Q: What is the target, and where does the binder sit?

A: It is a bacterial DUF6881 domain-containing protein. The site spans strands and neighboring loops, mixing aromatic and aliphatic side chains with charged ones. All structures and binding effects described here are computed predictions, not laboratory measurements.

Q: Here is the target: MFYMRTLWFHDNNDDPSIIYSELDQNRYEVRKIEFFKSGNHLYASQEKERESCLLGELPIPKIEEINKDKQFWAVEISKGEFDNAWEKVIHGKSWPK

And here is the starting 94-residue minibinder: MSKKEKLLNAVLQLIVEIAVEEAEELVEEIGEEVGPEEFASMAFDIMMWLVGDNKEEIKKLAEELGIDPDEFANDLYVELMAEAERIREELEAQ

How do they meet?

A: The binder's helix 2 runs past target F9, D11, K37, K70 and W73. Its helix 3 lies over the strands, near target R5, L7, I18 and V75.

Q: What does the binder replacement D70->N do in the first trial?

A: It is a predicted loss, so the start remains the current lead. On helix 3, D70 hydrogen-bonds to target W73 and, through its backbone, R5, while resting against V75. The variant cannot be placed reliably, leaving the cause uncertain.

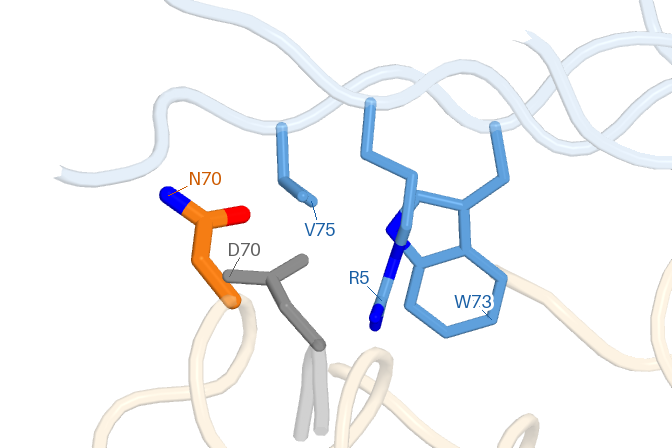
D70->N beside target R5, W73 and V75, with the old side chain gray, the new one orange and target residues blue. Here and below, any dashes link polar atoms that lie close in one sampled model; the text counts only contacts that most of the models share.

Q: What about W49->L, on helix 2?

A: The calculation favors it, and it becomes the current lead. Neither side chain touches the target consistently, and binder Y77 loses contact with target I18, so the contacts do not explain the gain.

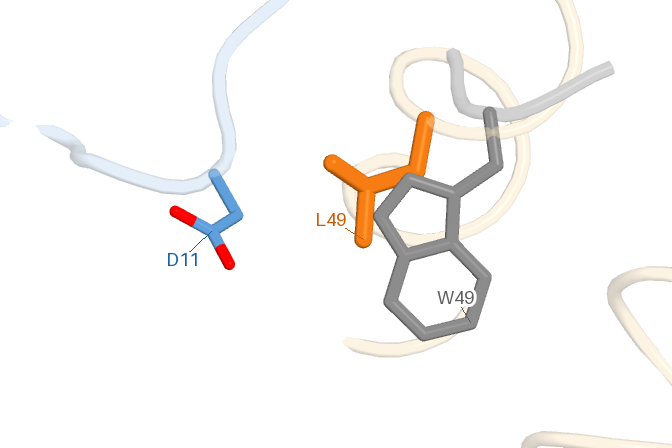
W49->L near target D11.

Q: And K59->H/D70->P?

A: Expect a much weaker binder, with no dependable pose. K59 ordinarily leans on target W73, and D70's backbone bonds to target R5. Proline may disturb that backbone, but the trial cannot separate the replacements.

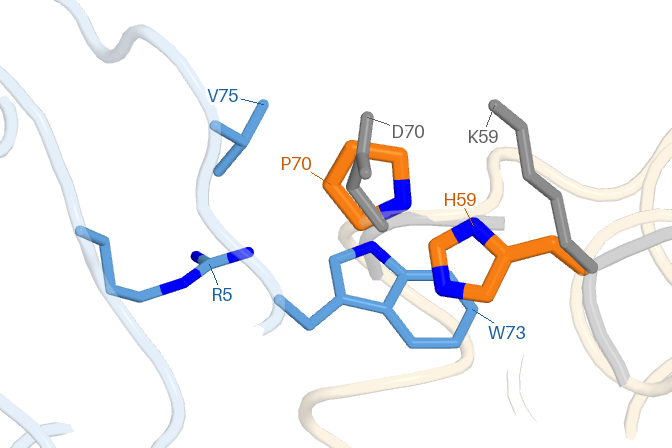
K59->H/D70->P laid onto the earlier design's pose, with target R5, W73 and V75.

Q: How does D45->N/N74->F fare?

A: It brings a large predicted gain and becomes the current lead. On helix 2, N45 stays against target D11 and trades a salt bridge to K37 for a hydrogen bond. On helix 3, F74 keeps the contact with target R5 and adds P96. Removing a negative charge beside D11 and adding a ring against proline could both help, though neither is isolated here.

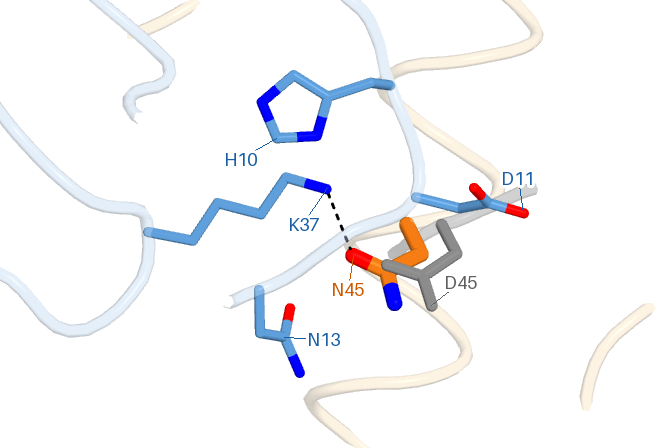
D45->N among target H10, D11, N13 and K37.

Q: What comes of N45->L/E71->K?

A: The pair is predicted to be harmless, but is not kept. L45 still meets target D11 but cannot hydrogen-bond to K37. Binder position 71 goes from no steady contact to grazing target R5.

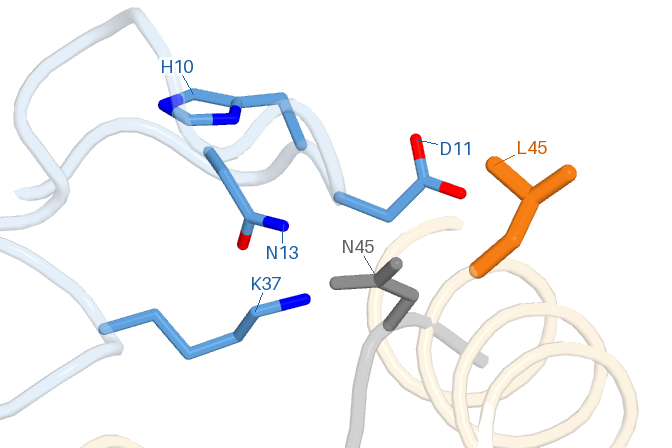
N45->L among target H10, D11, N13 and K37.

Q: And I58->S/F74->G?

A: The calculation strongly disfavors it and finds no reliable placement. It removes the side chains covering target W73, R5 and P96. Lost hydrophobic packing is a plausible cause, and glycine may also loosen helix 3.

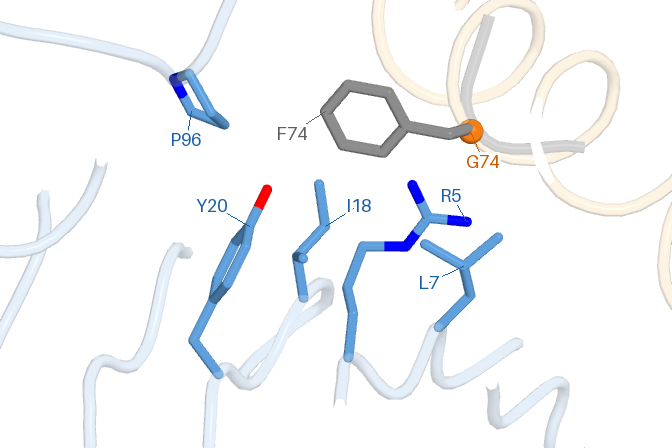
F74->G with target R5, L7, I18, Y20 and P96.

Q: What does M48->S do on helix 2?

A: It is predicted to be helpful and joins the current lead. Methionine lies against target F9, whereas serine hydrogen-bonds to the backbone of H10. Binder F74 also gains target I18 and K97. Either the new bond or the smaller side chain could be responsible.

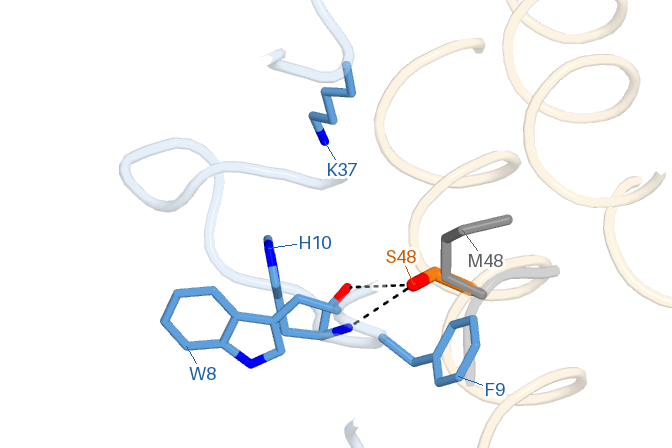
M48->S near target W8, F9, H10 and K37.

Q: How about F74->D?

A: This is expected to be a weaker binder. Aspartate forms salt bridges with target R5 and K97 but gives up the ring's packing on I18 and P96. That suggests nonpolar coverage matters more here than charge pairing.

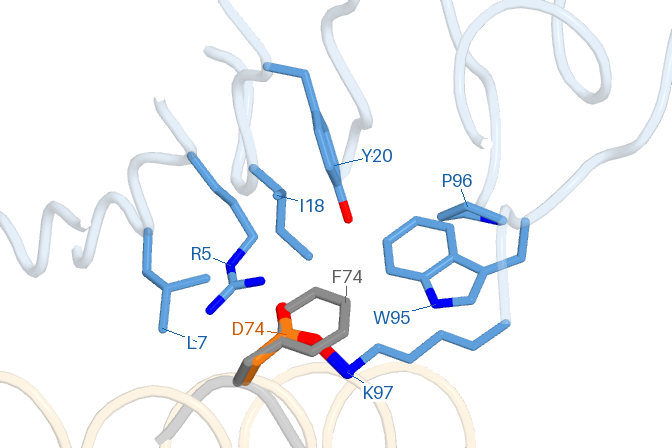
F74->D with target R5, I18, P96 and K97.

Q: What does D70->N do on the current lead?

A: The prediction is essentially unchanged, and D70 stays. Asparagine preserves the contacts with target R5, W73 and V75. Since the same replacement is disfavored in the starting design, the rest of this interface may make it easier to tolerate.

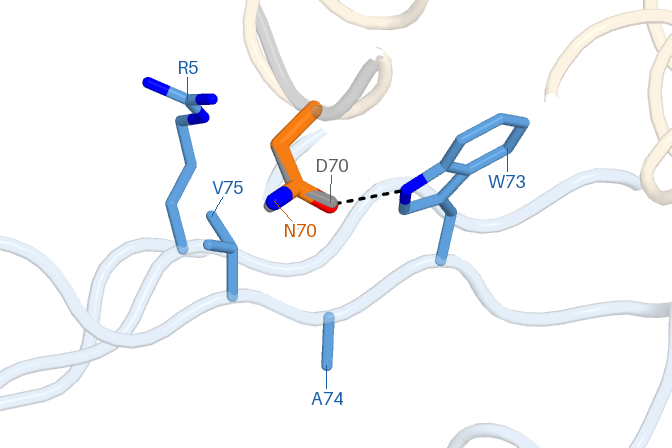
D70->N beside target R5, W73, A74 and V75.

Q: And S48->A?

A: It is neutral in the calculation, so S48 remains. Alanine loses the bond to the target's H10 backbone and touches F9 instead. Small size, more than that bond, therefore seems to explain serine's advantage over methionine.

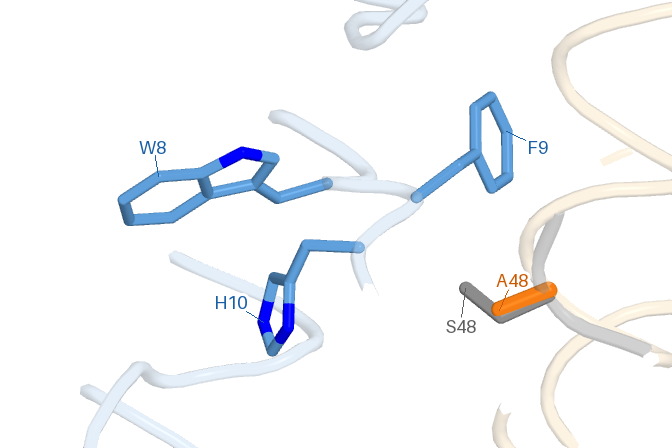
S48->A near target W8, F9 and H10.

Q: What happens with K59->S, on helix 2?

A: There is no clear predicted gain or loss, and it is not adopted. Serine touches target W73 as lysine does, so length and charge appear dispensable.

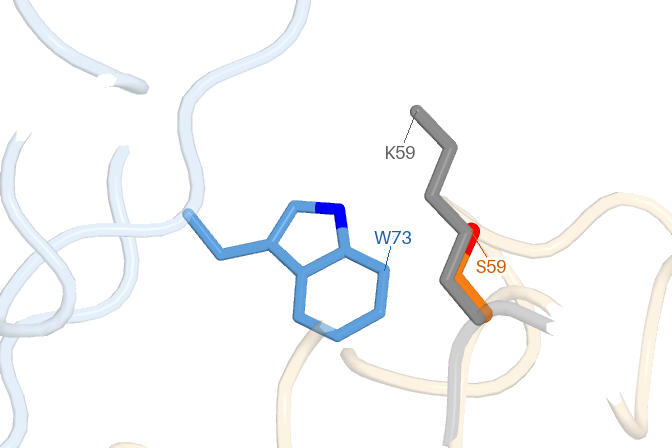
K59->S against target W73.

Q: What about I58->A/F74->D?

A: That is a large predicted loss. A58 only brushes target W73, where isoleucine packs, and D74 pairs with target R5 but loses I18, P96 and K97. The drop exceeds that of F74->D alone, suggesting that I58's bulk matters.

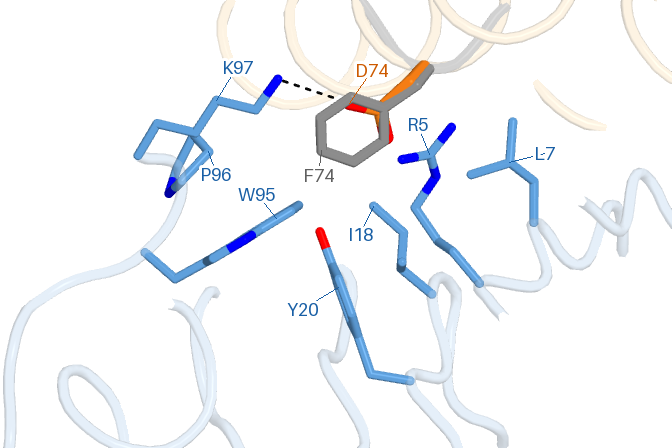
F74->D, from the paired replacement, with target R5, I18, P96 and K97.

Q: And D70->V?

A: It is predicted to be very harmful. Valine still touches target V75, but the hydrogen bonds to R5 and W73 vanish, as does binder E71's salt bridge to R5. Asparagine keeps those hydrogen bonds on this same lead, which points to their importance.

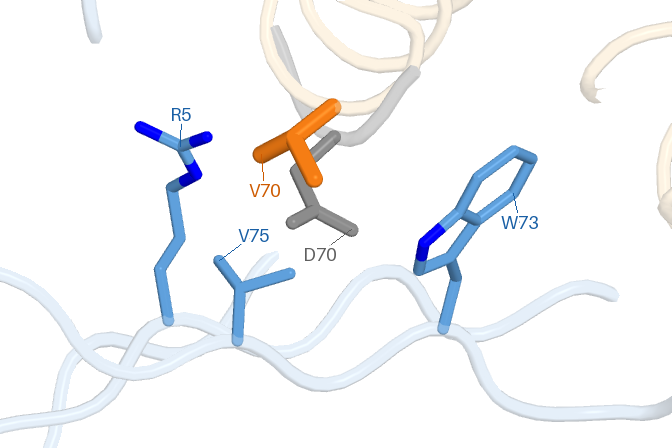
D70->V beside target R5, W73 and V75.

Q: How does K55->R fare on helix 2?

A: Expected binding is about the same, and K55 stays. Both long, positive side chains hydrogen-bond to the target backbone at N67, D69 and F72 while lying along K70 and W73.

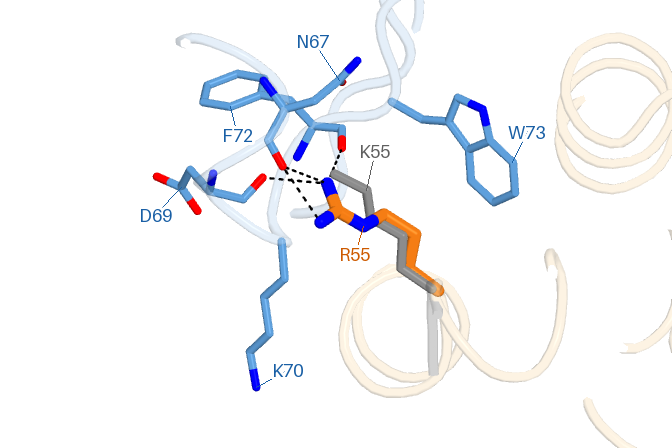
K55->R with target N67, D69, K70, F72 and W73.

Q: What about K59->M?

A: The calculation has no real preference, so the current lead stands. Methionine takes over lysine's contact with target W73, again suggesting that charge is optional there.

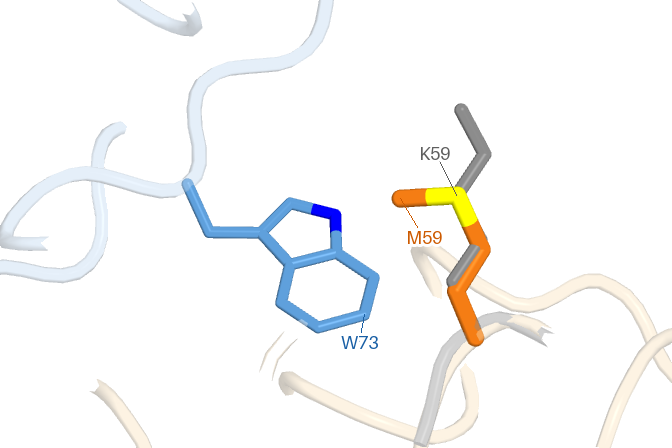
K59->M against target W73.

Q: And D53->E/D75->W?

A: Together they are predicted to be harmless, and neither is carried forward. On helix 2, E53 preserves the salt bridge to target K70. On helix 3, W75 loses the one to target K97 and finds no lasting partner.

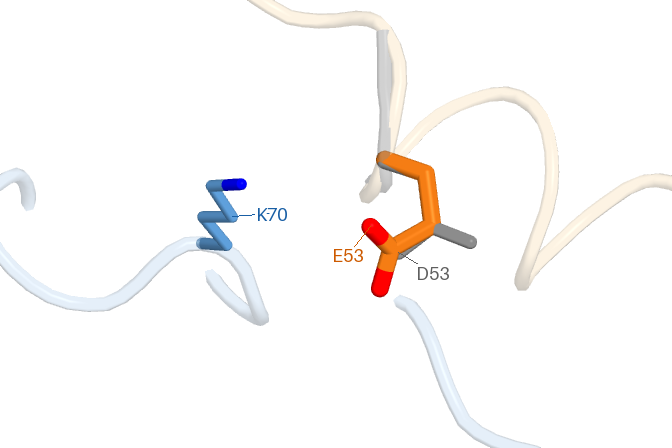
D53->E facing target K70.

Q: What does E71->D do on helix 3?

A: Predicted binding hardly moves, and E71 is retained. Glutamate pairs with target R5 but sits near the like-charged E81, while the shorter aspartate just skims R5. Lost attraction and relieved repulsion may cancel.

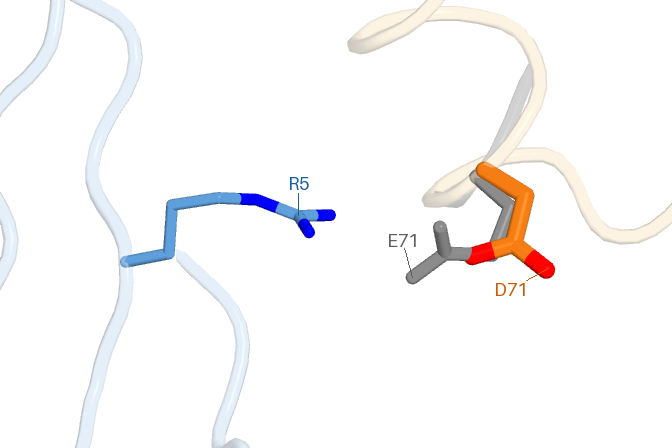
E71->D near target R5.

Q: Which design ranks best overall?

A: The one carrying D45->N/M48->S/W49->L/N74->F. It is expected to be a much stronger binder than the start, and its interface is confidently predicted.

Its sequence is: MSKKEKLLNAVLQLIVEIAVEEAEELVEEIGEEVGPEEFASMAFNIMSLLVGDNKEEIKKLAEELGIDPDEFAFDLYVELMAEAERIREELEAQ

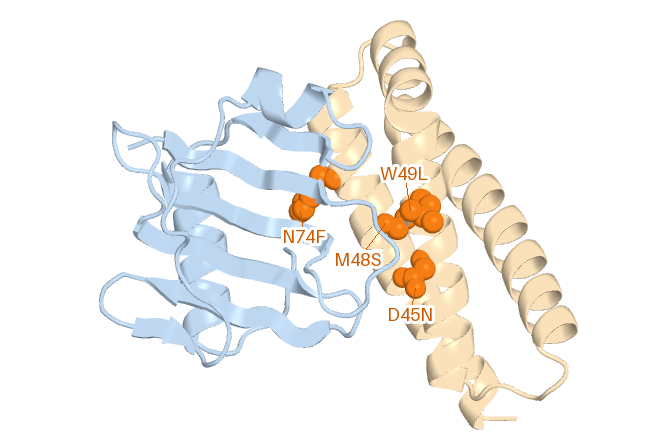
The final complex, with the target pale blue, the binder pale orange and side chains that differ from the start as orange spheres.

Q: What does this target want from a binder?

A: On helix 3, the predictions favor a large nonpolar side chain at 74, such as phenylalanine, covering target R5, I18 and P96, with binder Y77 lying across the neighboring strands. At binder position 70 they favor hydrogen bonding to target R5 and W73, most dependably with aspartate.

On helix 2, they favor a small residue at 48, leucine over tryptophan at 49, and probably an uncharged 45 beside target D11 and a bulky hydrophobic 58 on target W73. Lysine or arginine at 55 can reach the target backbone, while binder positions 59 and 71 allow some variety.

They disfavor valine at 70 and aspartate at 74, along with combinations that put proline at 70 or strip bulk from both 58 and 74.